Researcher: The target is a TIR domain-containing protein from Octopus: MTSNEYDFFLHFSKEDYETAEEVLHILEQEYPHRKLKGYICDRDFDCIGSKFELDEVIKDIDIIFVIFSQNSERDKEFMYMNSLIMKIHLENEETKKTIPIYIDEDVVDKCIFKTLQGINYNSKNFLSKMKTIFR

The starting nanobody, numbered sequentially along its chain, is: QVQLVESGGGLVQPGGSLRLSCAASGITFNNYRAGWYRQAPGKQRELVARSYIYGFLIYADSVKGRFTISRDNDKSTVYLQMNSLKPEDTAVYYCNIKPARGSSSENYNSWGQGTQVTVSS

Folding the sequences together gives this model.
Amino acid sequence: MTSNEYDFFLHFSKEDYETAEEVLHILEQEYPHRKLKGYICDRDFDCIGSKFELDEVIKDIDIIFVIFSQNSERDKEFMYMNSLIMKIHLENEETKKTIPIYIDEDVVDKCIFKTLQGINYNSKNFLSKMKTIFR
Amino acid sequence: QVQLVESGGGLVQPGGSLRLSCAASGITFNNYRAGWYRQAPGKQRELVARSYIYGFLIYADSVKGRFTISRDNDKSTVYLQMNSLKPEDTAVYYCNIKPARGSSSENYNSWGQGTQVTVSS
Repeated sequence: MTSNEYDFFLHFSKEDYETAEEVLHILEQEYPHRKLKGYICDRDFDCIGSKFELDEVIKDIDIIFVIFSQNSERDKEFMYMNSLIMKIHLENEETKKTIPIYIDEDVVDKCIFKTLQGINYNSKNFLSKMKTIFR
Repeated sequence: QVQLVESGGGLVQPGGSLRLSCAASGITFNNYRAGWYRQAPGKQRELVARSYIYGFLIYADSVKGRFTISRDNDKSTVYLQMNSLKPEDTAVYYCNIKPARGSSSENYNSWGQGTQVTVSS
């Protein structure tokens, strides 16, 4: 079976593409002592239409990043996927870790993932926090 | 208010080099994305290069290997080193500074007035 093909799943609204590019670069190209590979929904393929499809994509992926911003609240597809991710997270709390990345601090209270420990993209500690998630 | 001043444009022969500078006032540069765009007559403005907050750099395919973006956060200045210039690089070059926020409000984007680059023999 093809387990461990991807180290993380990165979920973001299309409005946050610039931040997602940088996060992906940090994780895949600048991670110390490891070569990480992320899964990103490809625009050329409908990534996920149901919880079943999401389960199959991330069944062997333990780390899920979600980039959250003021703009992402208005993205219906992004918000739908967040609800699916949260349901899968609650079903797999012992093995999966969902990490919100907040572009703006003022959106934390509006995020479905607000009870989870997140990372502030604009903090001085962002880079060091990101580089400690994987061993 | 943020004010952006571009400099370094001019007339140059094919194969020549220019270095553009964009100095920003009124901000600390650390949490800003900075970039260079260009607009040729009759064409839409296009991205040339962008410098992200944490060191990620992107370039248009047409300039890769010839142009280098850099920044000096202490001087709030972004640079574009342009080598091996071609006639198709002729355009007005604009500096753009954008805070790294998830808001799409255009009030957060700042543009300079532009500097003309002309490449002809």

Modeller: All structures and binding outcomes here come from computed models of the complex, not from measurements.

Researcher: What does I53R, in the binder's CDR2, do?

Modeller: Predicted binding is weaker. I53 hydrogen-bonds to target E22 through its backbone, which arginine could also do in principle. The mutant cannot be placed reliably on the target, so contacts don't explain the loss.

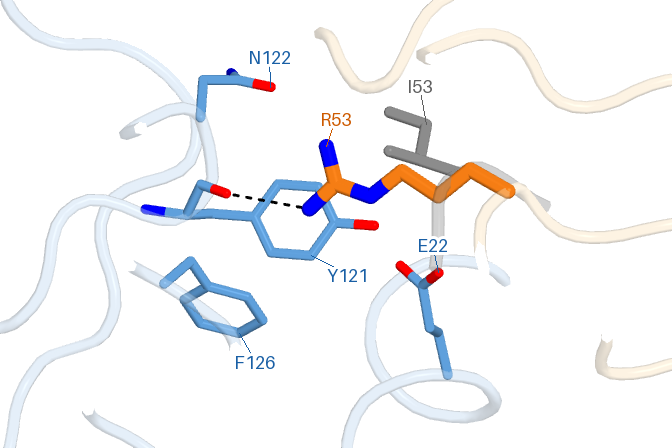
Close-up of I53R, with the old side chain in gray, the new one in orange, and target E22, Y121, N122 and F126 in blue. Each close-up shows one of several predicted models, with close polar atoms joined by dashes; the text goes by what most predictions agree on, which may be fewer bonds.

Researcher: And F56S, in the same loop?

Modeller: It also weakens predicted binding. F56 lies against E21, E22 and H25 on a target helix. The mutant's position is uncertain, but a small, polar serine probably cannot cover that surface as the ring does.

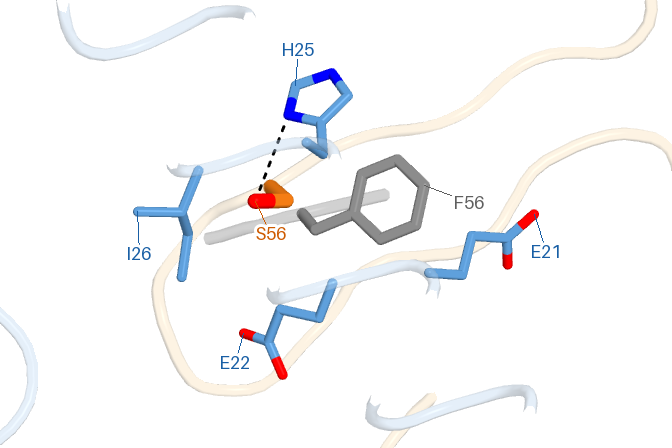
F56S beside target E21, E22, H25 and I26.

Researcher: How does R50K/Y52A/F56Y fare, all in CDR2?

Modeller: Binding is predicted to be weaker. In the starting binder, R50 forms a salt bridge with target E18, while Y52 rests on target E18 and E22 and hydrogen-bonds to E21. No dependable arrangement emerges for the mutant. Removing the Y52 ring is a plausible cause, though the other substitutions may contribute.

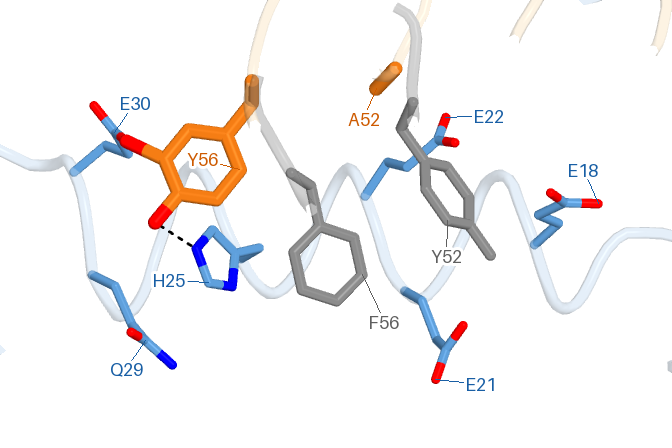
F56Y and Y52A with target E18, E21, E22 and H25.

Researcher: What about R33K/Y54F/G102V, one in each CDR?

Modeller: Predicted binding is far weaker. Binder R33 pairs with target E18 and hydrogen-bonds to T19 and Y121. Binder Y54 bonds to the target backbone at Y121 and S123, and the G102 backbone bonds to target N71 and D104. Lysine's shorter reach, the missing tyrosine hydroxyl or valine's bulk could each matter, but there is no trustworthy mutant structure to consult.

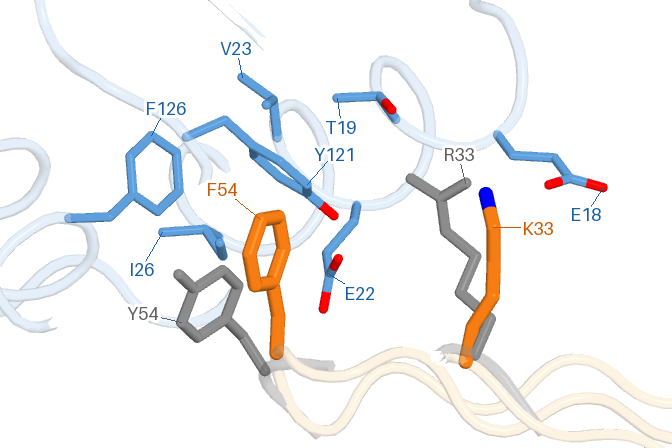
Y54F and R33K laid onto the starting design's pose, near target E18, T19, E22, Y121 and F126.

Researcher: What happens with I53K/R101V/G102L?

Modeller: This gives much weaker predicted binding, with no settled placement. Binder R101, in CDR3, only grazes target I103 and D104, while binder I53 and G102 make backbone hydrogen bonds. Replacing glycine might disturb the loop's fit, but its effect isn't isolated.

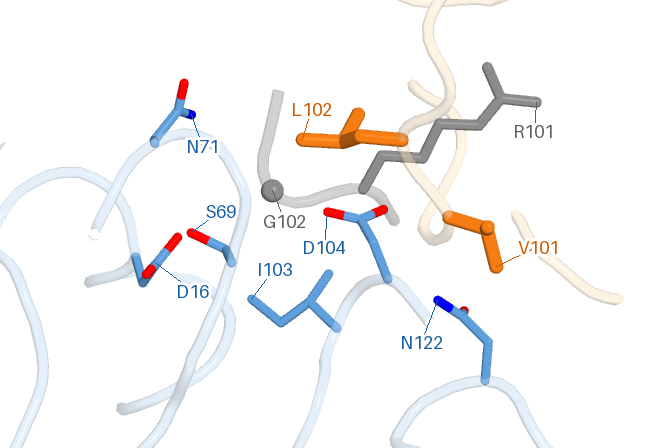
G102L and R101V overlaid on the starting pose, with target N71, I103, D104 and N122.

Researcher: And N31Y/R50N/K98H?

Modeller: Again, predicted binding is far weaker. Binder N31, in CDR1, hardly reaches target N122, but R50 and the CDR3 residue K98 both form salt bridges with target E18. The mutant's contacts are unresolved. Asparagine is neutral and histidine mostly so, which suggests lost charge pairing as a cause.

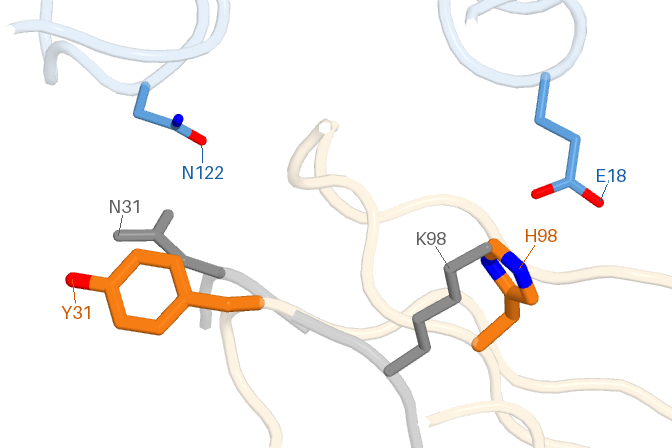
K98H and N31Y with target E18 and N122.

Researcher: What does R33F do by itself?

Modeller: Predicted binding is stronger, and this mutant becomes the current lead. The arginine's salt bridge to target E18 and hydrogen bonds to T19 and Y121 give way to a ring lying against E18 and T19. Binder Y52 gains packing with target E21, although binder R50 loses its bridge to E18. The ring may suit this spot because it covers the surface without the cost of stripping water from a charged group.

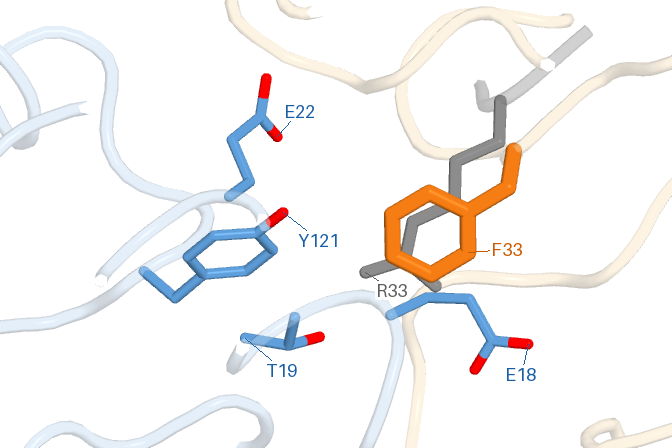
R33F among target E18, T19, E22 and Y121.

Researcher: From that lead, how does F33N/F56K/S103R do?

Modeller: It is predicted to bind much more weakly. It removes two rings that sit against the target helix, along with the CDR3 serine that hydrogen-bonds to target Q70. Lost aromatic packing is a reasonable guess, though the modelled complex is too uncertain to confirm it.

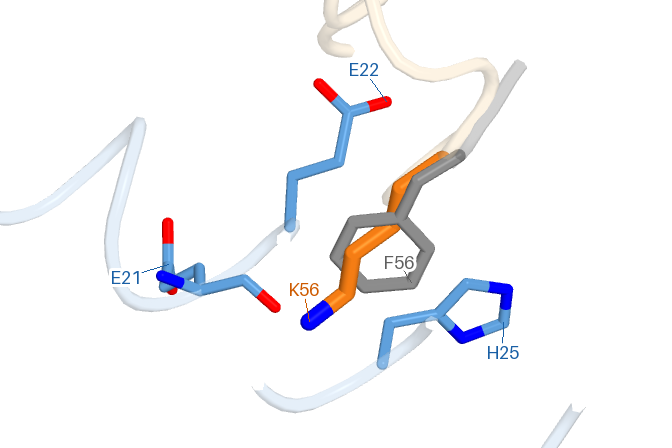
F56K placed on the lead's pose, beside target E21, E22 and H25.

Researcher: What about I53R now that F33 is present?

Modeller: Predicted binding is weaker here too. Arginine keeps isoleucine's backbone bond to target E22 and its packing against Y121, and adds packing and hydrogen bonds with target N122. Those contacts don't explain the decline. Perhaps confining a long, charged side chain costs more than they return.

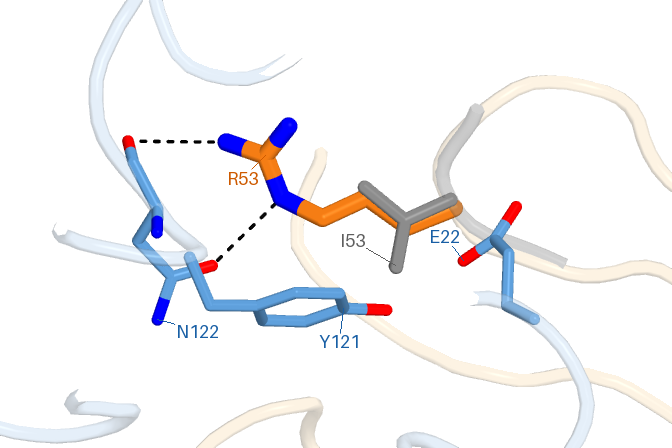
I53R next to target E22, Y121 and N122.

Researcher: And I53W/F56K/K98W?

Modeller: Modelled binding is far weaker, and the binder finds no convincing position. The substitutions remove K98's salt bridge to target E18, take away the F56 ring and put a bulky tryptophan where I53 meets target Y121. Any of these could be responsible.

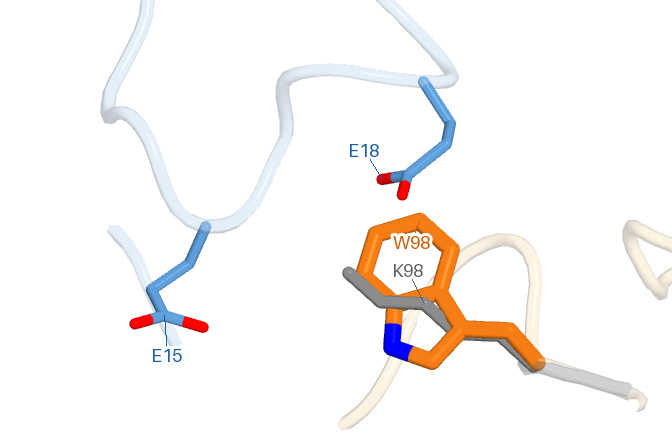
K98W superimposed on the lead's pose, with target E15 and E18.

Researcher: What comes of I58K, in CDR2?

Modeller: It strengthens predicted binding, so the current lead is now R33F/I58K. Isoleucine has no consistent contact with the target, whereas lysine forms a salt bridge with target E21. The gain probably comes from adding a complementary charge beside the acidic helix without sacrificing an existing contact.

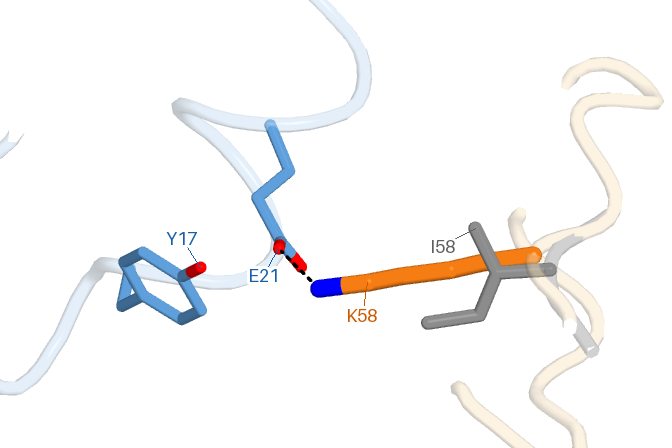
I58K with target Y17 and E21.

Researcher: How about Y52H/I53R/G102H?

Modeller: Predicted binding comes out weaker. Binder H52 keeps a hydrogen bond to target E21 and adds one to the E18 backbone, but loses tyrosine's packing against E21. R53 again bonds to target N122. H102 retains the backbone bond to target D104 and settles against Q70, N71, I103 and D104. The extra contacts don't explain the result, though I53R is unfavorable alone in earlier designs and may be so here.

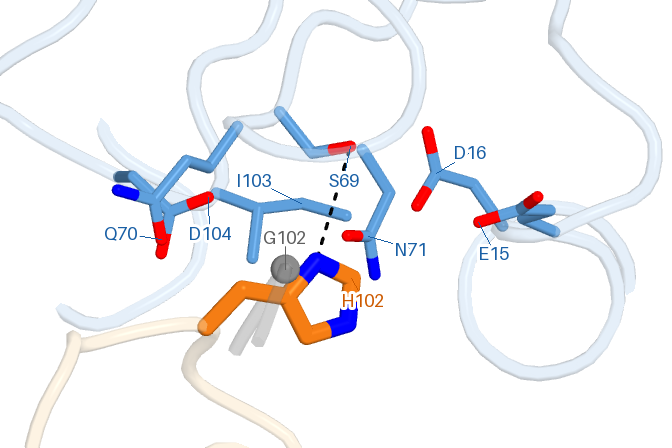
G102H amid target Q70, N71, I103 and D104.

Researcher: What does F33L do?

Modeller: It makes predicted binding far weaker. In the current lead, F33 touches target E18, T19 and Y121, while leucine reaches only E18. CDR3 is affected too: K98 loses packing against target E18, and A100 and G102 lose their backbone bonds to target N122 and D104. Hydrophobicity alone seems insufficient, and the broad, flat ring may help seat the neighboring loop.

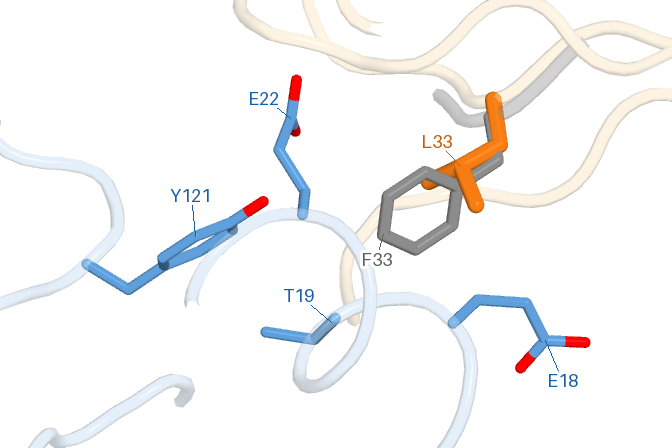
F33L with target E18, T19, E22 and Y121.

Researcher: And R50K/F56H/A100M?

Modeller: Much weaker binding is predicted. In the lead, R50 lies against target E18 and now pairs with E21, F56 covers the helix, and the A100 backbone bonds to target N122. A shorter cation, a more polar ring or added bulk could each hurt, but the mutant has no reliable geometry to distinguish them.

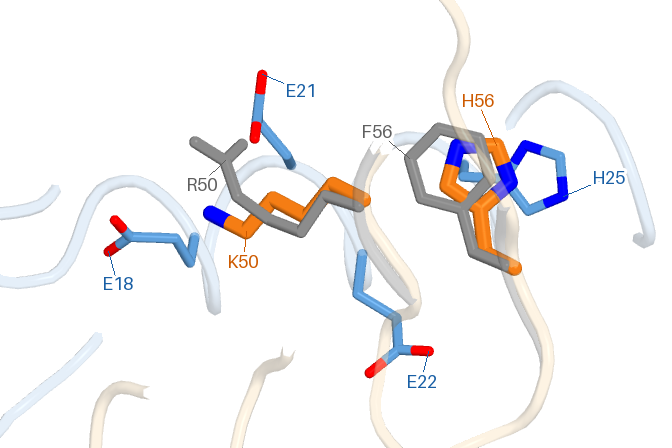
F56H and R50K laid onto the lead's pose, near target E18, E21, E22 and H25.

Researcher: How does I53L/A100T/N107P fare?

Modeller: Predicted binding is stronger, and all three substitutions join the current lead. L53 keeps the backbone bond to target E22 and extends its packing from target Y121 to N122. T100 hydrogen-bonds to N122 through its side chain, replacing alanine's backbone bond. Binder R50 gains a hydrogen bond to target Y17, and R101 comes against N122. P107, like the asparagine before it, makes no lasting contact, although it might stiffen CDR3. No single substitution can take the credit.

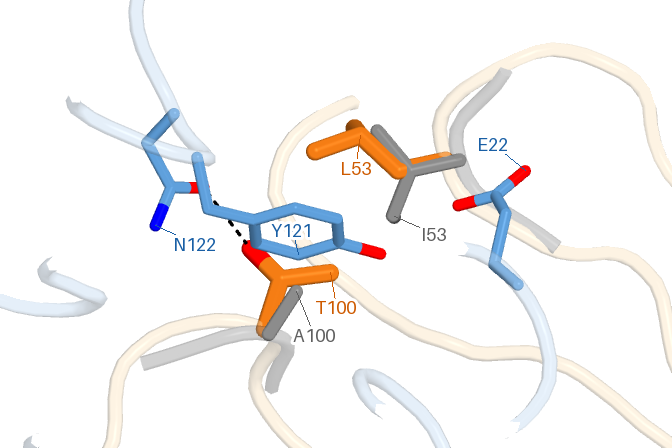
I53L and A100T beside target E22, Y121 and N122.

Researcher: What about R50V/F56S/S103L?

Modeller: Predicted binding is much weaker, with no well-defined complex. Valine cannot reproduce R50's bonds to target Y17 and E21, serine lacks the ring that meets target E22 and H25, and leucine enlarges the residue beside target Q70. F56S alone weakens predicted binding in the starting design, so it probably contributes.

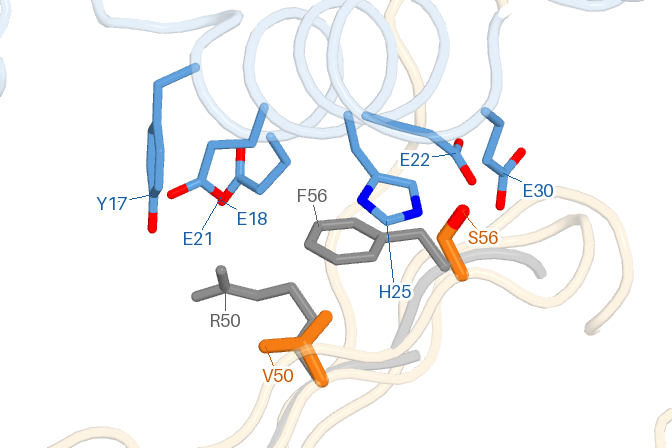
F56S and R50V overlaid on the lead's pose, with target Y17, E18, E21, E22 and H25.

Researcher: And F33Y/T100R/Y108R?

Modeller: This mutant's predicted binding is far weaker. Y33 hydrogen-bonds to target T19 and Y121 instead of packing against them, and R100 still bonds to target N122. In CDR3, R108 keeps a hydrogen bond to target N71 but loses tyrosine's packing there and sits near the positive target R74. Binder R50 also loses its bond to target Y17, and L53 its packing against Y121 and N122. Charge repulsion and poorer packing are both plausible causes.

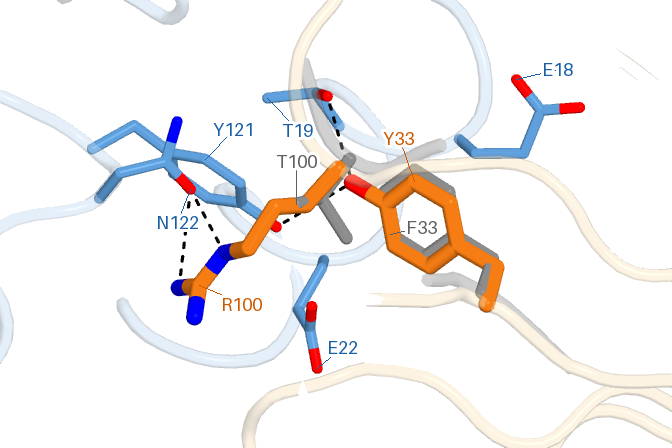
F33Y and T100R with target E18, T19, E22, Y121 and N122.

Researcher: Which design is best overall?

Modeller: R33F/I53L/I58K/A100T/N107P, which has a confidently modelled interface and far stronger predicted binding than the start. Its sequence is: QVQLVESGGGLVQPGGSLRLSCAASGITFNNYFAGWYRQAPGKQRELVARSYLYGFLKYADSVKGRFTISRDNDKSTVYLQMNSLKPEDTAVYYCNIKPTRGSSSEPYNSWGQGTQVTVSS

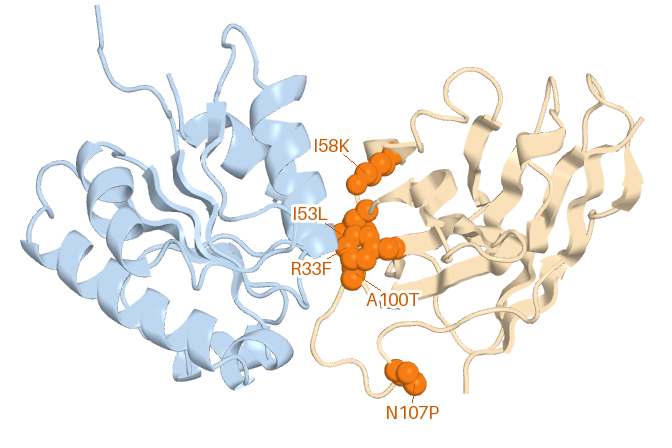
The whole final complex, with the target in pale blue, the binder in pale orange and the side chains that differ from the start as orange spheres.

Researcher: So what does this target want from a binder?

Modeller: The predictions favor a mix of positive charges and aromatic rings along the target helix bearing E18, E21 and E22. Binder K98 pairs with E18, and R50 and K58 pair with E21, while F33, Y52, Y54 and F56 supply packing. Y54 also reaches target F126 and L127 and bonds to the backbone of Y121 and S123. Single substitutions support F33, F56 and K58 most directly; the case for the others rests on contacts and combined changes.

Near target Y121 and N122, the models favor uncharged, modestly sized binder residues such as L53 and T100. The best design also keeps G102, S103 and Y108 against the target patch of Q70, N71 and D104.

The predictions argue against arginine at binder position 53, leucine at 33 and serine at 56. More tentatively, they discourage removing the charges at 50 and 98, enlarging G102 or placing a positive charge near target R74. Extra hydrogen bonds or positive charges do not by themselves ensure stronger predicted binding.